Designing a minibinder for 3-dehydroquinate dehydratase

The target was 3-dehydroquinate dehydratase from Clostridium perfringens.

Target sequence: MKIMVINGPNLNLLGIREKEIYGAKDFNQVIDYIKEEGKELGLEVNCFQSNIEGEIINFIHNAYFEKYDGIIINPGAYTHYSIAIYDALKGVEIPTVEVHLSNIHKREEFRHKSVTAPACIGQISGFGEYGYIMAMNALKNKIK

Starting binder: SRFRELLRRIAEIAAENGQSGTVYFSEEFLEEDGVKPPGAPFDVSPDSEEELDELLDEYLEER

Modelled complex:
Amino acid sequence: MKIMVINGPNLNLLGIREKEIYGAKDFNQVIDYIKEEGKELGLEVNCFQSNIEGEIINFIHNAYFEKYDGIIINPGAYTHYSIAIYDALKGVEIPTVEVHLSNIHKREEFRHKSVTAPACIGQISGFGEYGYIMAMNALKNKIK
Amino acid sequence: SRFRELLRRIAEIAAENGQSGTVYFSEEFLEEDGVKPPGAPFDVSPDSEEELDELLDEYLEER
Repeated sequence: MKIMVINGPNLNLLGIREKEIYGAKDFNQVIDYIKEEGKELGLEVNCFQSNIEGEIINFIHNAYFEKYDGIIINPGAYTHYSIAIYDALKGVEIPTVEVHLSNIHKREEFRHKSVTAPACIGQISGFGEYGYIMAMNALKNKIK
Repeated sequence: SRFRELLRRIAEIAAENGQSGTVYFSEEFLEEDGVKPPGAPFDVSPDSEEELDELLDEYLEER
């Protein structure tokens, strides 16, 4: 089972800013953790990050062309307004779980809505890096 | 059910790491088990593992 993990804007600064919201690990430590736990679950996990909306869309398209079985996406702020990412996820029809490090439902009101979540089979929010592992378990459950 | 096993695993991960958060799964995801969808996100905390059956019954609307 091949899983693409996509991290959106500003996640490359994890461990430098807003540690109270995002936890103590830096981004590279989170990526290493994701890959290690994916291997323990018997998954092939490839991780990508971009601050650029169009590049995130291209990652999603690449998941289709390279025949990925699932997507885990943390779209960052694009969660709240990117119809383009929503359309890309809908168009490829790959089982997708949306993940957020902080609990977007316990923050500012404008963060409570996700325009991308309706294209996903689930949303996991507030568990730090452990949300990615929860998402991997959800995809294994869905995909069999 | 396989979905109950998934929620149990999520609760275990939350408890093992002292994390709290919110989960949501689509109606389409849940239909495989014939479970009525919950309609809203729900909270999971380190204490949820101890009350897992009640949490699952509320979320899945199983009677």

Every structure and binding outcome here is a computational prediction, and none comes from an assay.

Mutant 1. We begin with I10L, Q19Y and V44T, whose predicted binding was far weaker than that of the starting design, our first incumbent. In the binder, helical I10 had rested on target M134, loop residue Q19 on target F127 and Y130, and V44 on that same F127. The mutant could not be placed reliably on the target. Reshaping so much of one hydrophobic patch may have spoiled the fit.

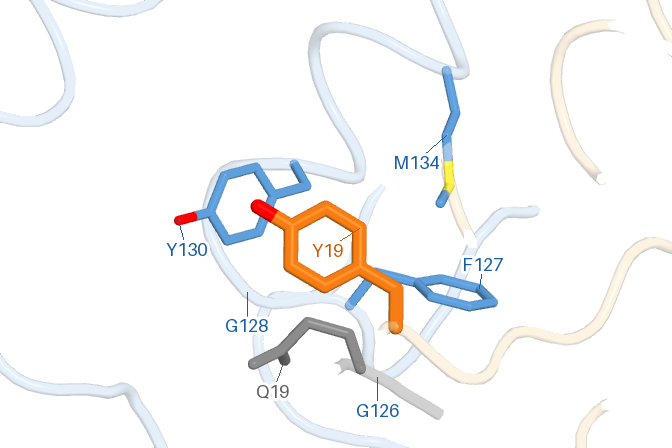
Q19Y overlaid on the earlier pose near target F127, Y130 and M134, with the old side chain gray, the new one orange and target residues blue. Throughout, dashed lines are the polar contacts of just the one model drawn; only those that persist from model to model count as bonds in the text.

Mutant 2. R2E, L6G, A14P and Y24F raised a flag for a large predicted loss of affinity. Binder R2 had hydrogen-bonded to target N141, L6 had lain against target N137, A138 and N141, and A14 against target F127. Binder Y24 had paired with target Q123 through its backbone, which phenylalanine could also do. No dependable pose emerged, perhaps because glycine and proline both destabilize a helix like the binder's first.

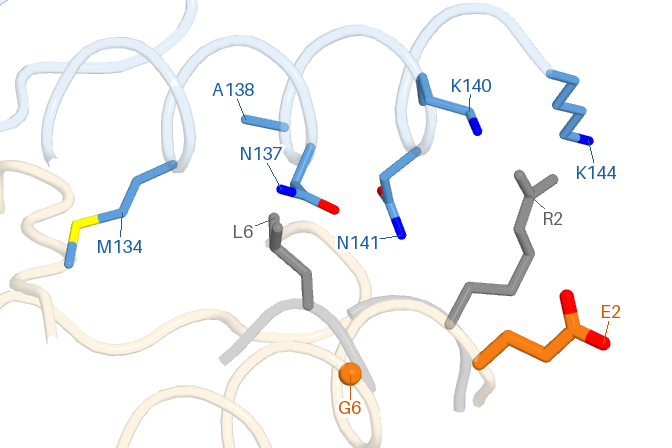
R2E and L6G overlaid on the earlier pose near target N137, A138, N141 and K144.

Mutant 3. According to the prediction, R2T, G21H and T22A made the binder much worse at holding the target, leaving its position uncertain. Binder T22, in the first strand, had hydrogen-bonded to target N103, touched H105 and paired with the S125 backbone. Binder G21 sat just beside target S125, G126 and F127, where a histidine may not have fitted, though the changes at binder positions 2 and 22 could also have mattered.

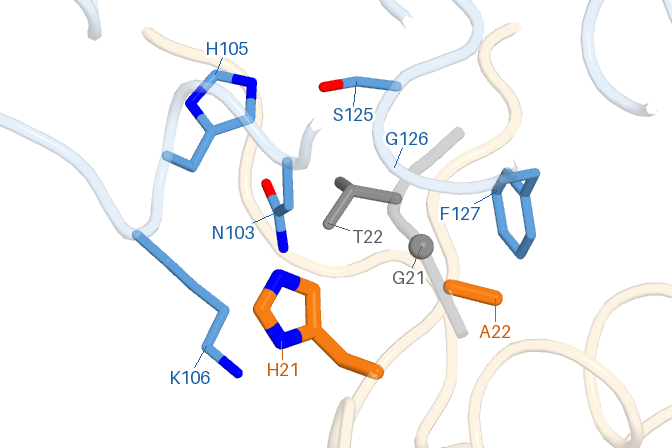
T22A and G21H near target N103, H105, S125, G126 and F127.

Mutant 4. Next came G18D with D33N, and modelled binding was stronger than the incumbent's. Binder loop position 18 had no lasting target contact before or after. In the second helix, however, N33 gained a hydrogen bond to target N141, plausibly because an amide can donate one where aspartate only accepts. Other contacts came and went, so that bond may not be the whole explanation. Both mutations were carried forward.

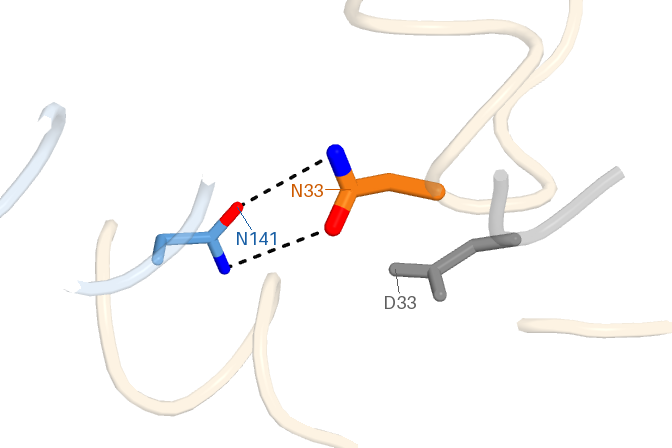
D33N beside target N141.

Mutant 5. The flag on Q19M, S20Y and T22W was a predicted drop in affinity. Binder M19 still lay on target F127 and Y130, and Y20 reached target K106. Binder W22 kept the backbone pairing with target S125 and the contact with H105, but lost the hydrogen bond to N103. The added bulk apparently did not pay, even with new contacts elsewhere, and we stayed with the incumbent.

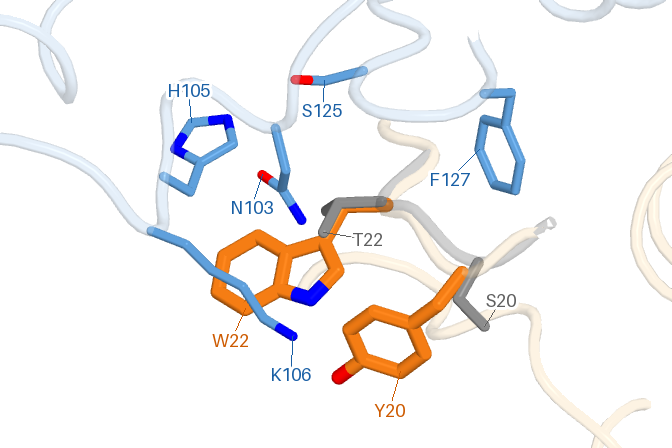
T22W and S20Y near target N103, H105, K106 and S125.

Mutant 6. With S20K, F25W and S26I, the binder was predicted to hold the target far less well, and no trustworthy pose was found. Binder S20 had only grazed target G126 and F127, and F25 had grazed target I121, G122 and A138. Binder S26 had paired with the target I121 backbone. Tryptophan and branched isoleucine may have crowded this end of the binder's strand.

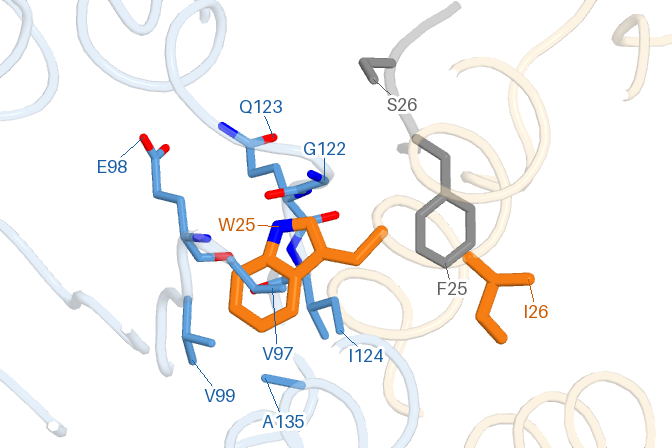
F25W and S26I overlaid on the earlier pose near target G122, Q123 and I124.

Mutant 7. For S26N, E31R, E49K and Y59L, computed binding was stronger than the incumbent's. Binder N26 kept serine's contacts with target I121 and added a hydrogen bond to the target C120 backbone, as a longer polar side chain might. Binder F25 also settled against target A138. The other mutations, in the second and third helices, made no sustained target contact, although indirect effects were possible. All four entered the incumbent.

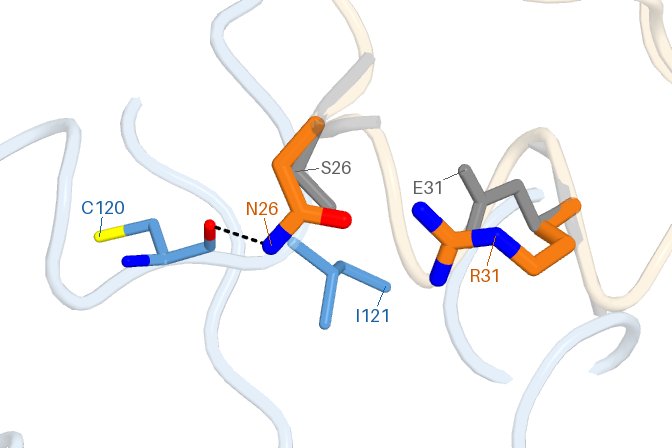
S26N and E31R, shown with target C120 and I121.

Mutant 8. R9L, N17M, G21Y and V44P were flagged for a steep fall in predicted affinity, with no reliable placement. Binder R9 had brushed target N137, N17 had touched target Y130, and V44 target F127. Once again a ring replaced glycine at a close approach to the target, and proline may also have disrupted the binder's second strand.

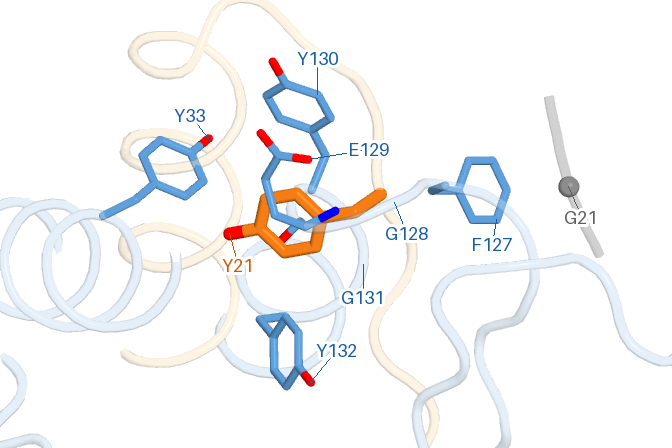
G21Y overlaid on the earlier pose near target F127, G128, Y130 and G131.

Mutant 9. By the prediction, L6F, F25G, N26W and E32Y left the binder much less able to hold the target. Binder L6 and F25 had both lain against target A138, N26 had bonded to the backbone of target C120 and I121, and E32 had formed a salt bridge with target K142. The new pose was too uncertain to read, but glycine offered no side chain for packing and tyrosine no charge for the bridge.

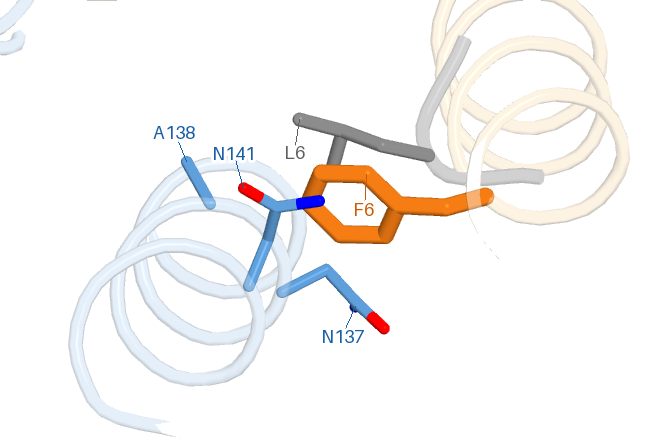
L6F overlaid on the earlier pose near target N137, A138 and N141.

Mutant 10. The mutant carrying R9Q, F29R and E32D had far weaker predicted binding than the incumbent. Binder F29 had spanned target I121, N141 and K142, whereas R29 lay along target A119 to I121 and bonded to the P118 backbone. Binder D32 lost the salt bridge, and N33 its bond to target N141. Binder Q9 gained a bond to that residue, but this apparently could not offset the displacement of the second helix.

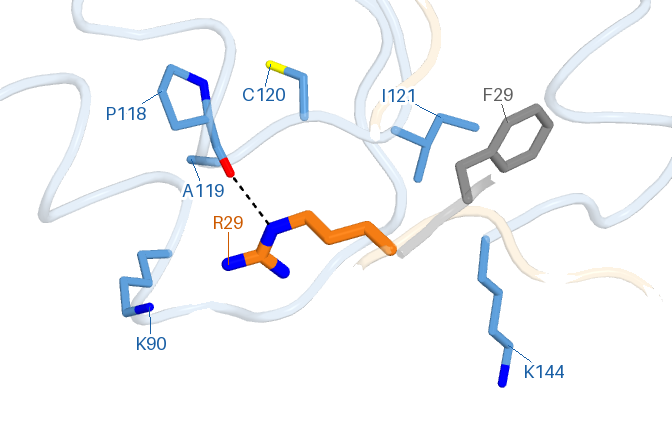
F29R near target P118, A119, C120 and I121, with the old binder overlaid on the new pose.

Mutant 11. The flag on R2P, Q19M, N26P and V44I was a major predicted affinity loss, without a credible pose. Binder R2 had bonded to target K140 and N141, while Q19 and V44 had touched target F127. One suspect was N26P, since proline has neither a backbone NH nor a side-chain amide to offer target C120 and I121.

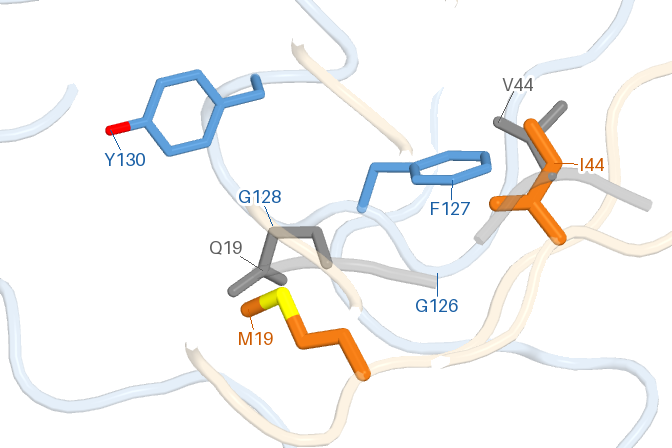
Q19M and V44I near target F127 and Y130.

Mutant 12. L6R, R9E, I13V and N17L were predicted to make the binder far poorer at holding the target, and its placement became unclear. All lay in the first helix, where binder L6 had covered target A138, I13 had met target I133 and M134, and N17 target Y130. A charge at position 6 and a shorter side chain at 13 may have undermined that packing.

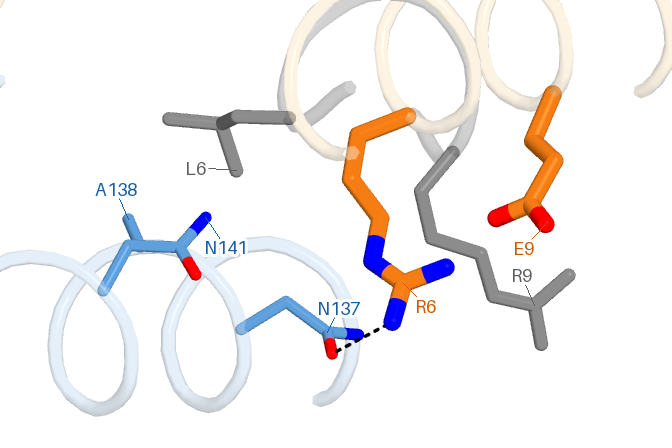
L6R and R9E near target N137, A138 and N141.

Mutant 13. For R2P with P41T, modelled binding was about level with that of the incumbent, which stayed. Binder P2 kept a backbone hydrogen bond to target N141 but lost arginine's other contacts, and position 41 had no stable target contact either way. The arginine thus looked dispensable, and proline is often tolerated at the start of a helix.

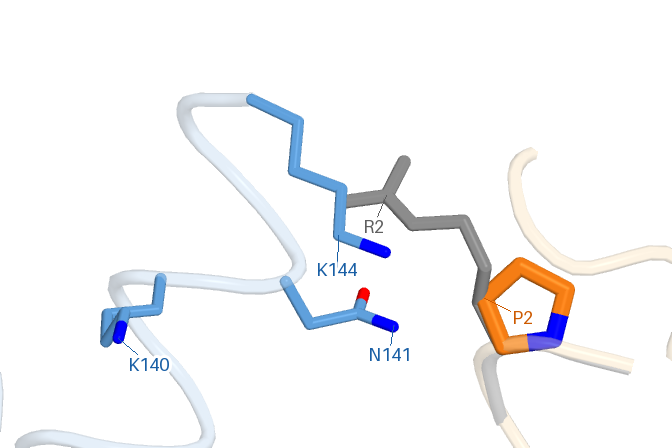
R2P near target K140, N141 and K144.

Mutant 14. I13L, A14E and E32D drew a flag for sharply lower predicted affinity, and gave no convincing pose. Binder I13 had lain on target I133 and M134, and E32 had paired with target K142. Binder A14 had faced target F127, so glutamate may have brought unwelcome size and charge against that ring.

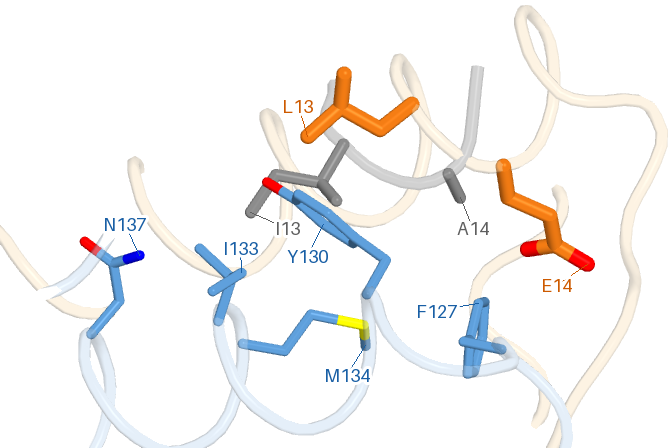
I13L and A14E near target F127, Y130, I133 and M134.

Mutant 15. According to the prediction, P41T, V44I, E54A and L55R made the binder better at holding the target. Only binder position 44 touched it consistently, with isoleucine lying on target F127 as valine had. The extra carbon may have improved the fit, but the contacts did not explain the gain. This mutant became the incumbent.

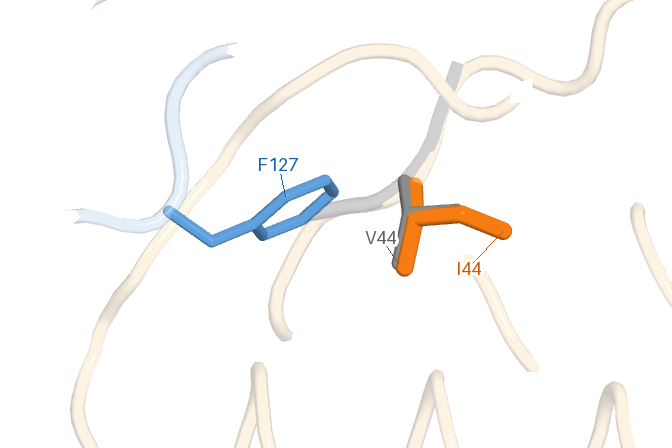
V44I beside target F127.

Mutant 16. Then came N26S, R31E, N33D and I44V, all returns to starting residues, and computed binding was weaker than the incumbent's. Binder S26 still bonded to target I121 but no longer to C120, D33 lost target N141, and E32 lost its bridge to target K142. Binder V44 stayed on target F127, and E31 only skimmed K142. This supported the earlier changes as a group, without singling one out.

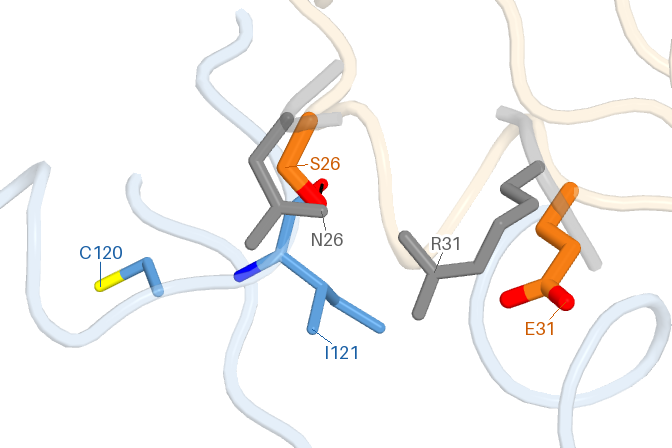
N26S and R31E, shown with target C120 and I121.

Mutant 17. F3M, L6I, F29Y and E32D were flagged for a large predicted decline in affinity. Yet binder I6 kept leucine's partners, Y29 stayed on target I121 and K142 while bonding to N141, and D32 retained the salt bridge, though not the packing against K142. Binder M3 gave up only a faint contact. Elsewhere, binder T22 lost target N103 and V23 lost target F127, but these shifts did not clearly account for so large a drop.

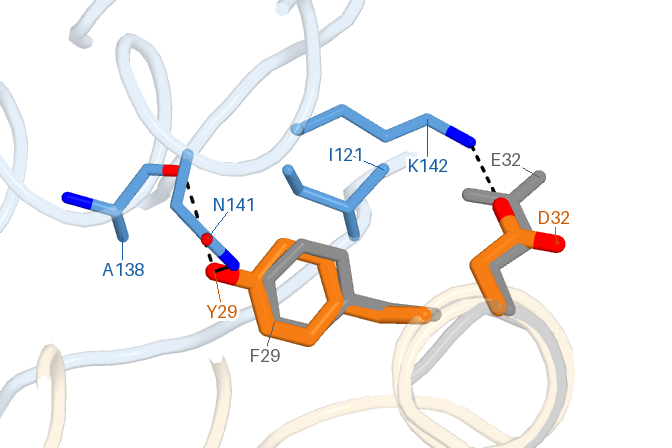
F29Y and E32D near target I121, A138, N141 and K142.

Mutant 18. With L7M, V35I and P37A, the binder was predicted to hold the target better, and all three joined the incumbent. None of these positions, in the first helix and a loop, had a persistent target contact before or after. Binder T22 even lost its contacts with target N103 and H105. The interface offered no explanation, though the binder's own fold may have benefited.

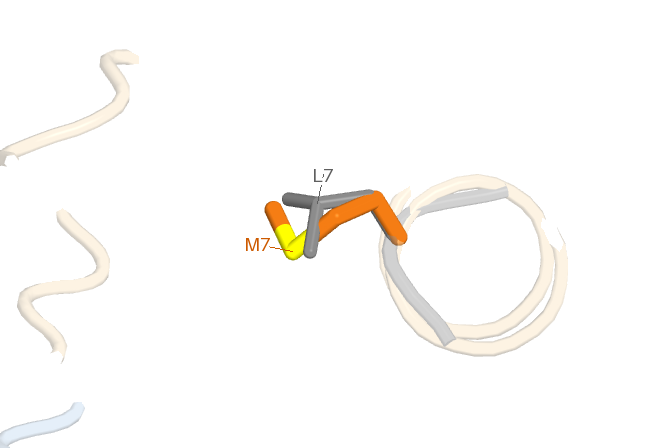
L7M, with no target residue near enough to be drawn.

Mutant 19. For R2L, F3L, I10P and Q19N, predicted binding was far weaker than the incumbent's. Binder L2 touched target N141 without arginine's hydrogen bond, L3 made no lasting contact, and N19 fell away from target F127 and Y130. Binder P10 touched both rings and M134, but L6 lost target A138 and N141, and I13 lost target M134. Proline may have distorted the helix and shifted it on the target.

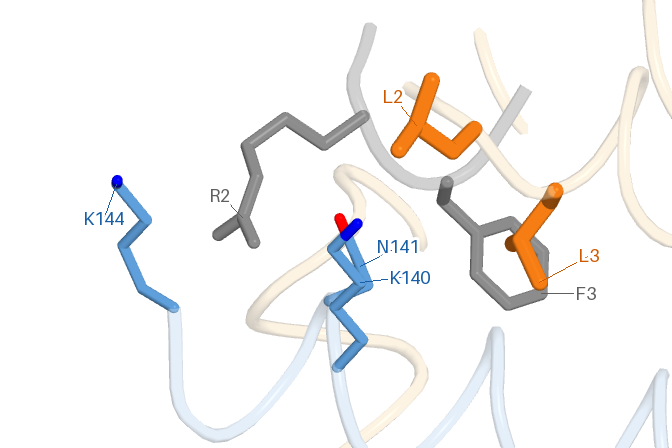
R2L and F3L near target K140, N141 and K144.

The best design overall was therefore mutant 18, which accumulated the mutations of mutants 4, 7, 15 and 18. It was predicted to bind far better than the starting design, with a confidently modelled interface.

Final binder: SRFRELMRRIAEIAAENDQSGTVYFNEEFLRENGIKAPGATFDISPDSKEELDARLDELLEER

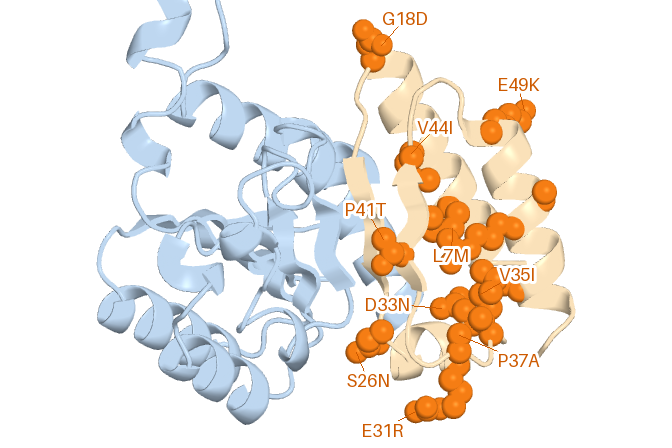
The final complex, with the target pale blue, the binder pale orange and side chains that differ from the start as orange spheres.

So what did this target want? The predictions favored an intact first helix, with binder L6 against target N137, A138 and N141, I10 and I13 on target M134, and a small A14 beside target F127. Binder Q19, V23 and I44 also gathered around that ring, while N17 bonded to target Y130. Alongside, binder T22, Y24 and N26 paired through their backbones with target S125, Q123 and I121, and F25 lay on target G122 and A138.

The predictions also favored amides at binder positions 26 and 33, to bond with the target C120 backbone and N141. They favored phenylalanine at 29 against target I121, and glutamates at 28 and 32 for salt bridges with target K142. Arginine at binder position 2 and the side-chain contacts of T22 looked less important.

The changes to avoid, on these predictions, were proline within the first helix or at binder positions 26 and 44, bulky rings at 21, charge at 6, 14 or 29, and shortening E32 to aspartate. Every mutant combined several mutations, so these preferences remain inferences from the groups in which they appeared.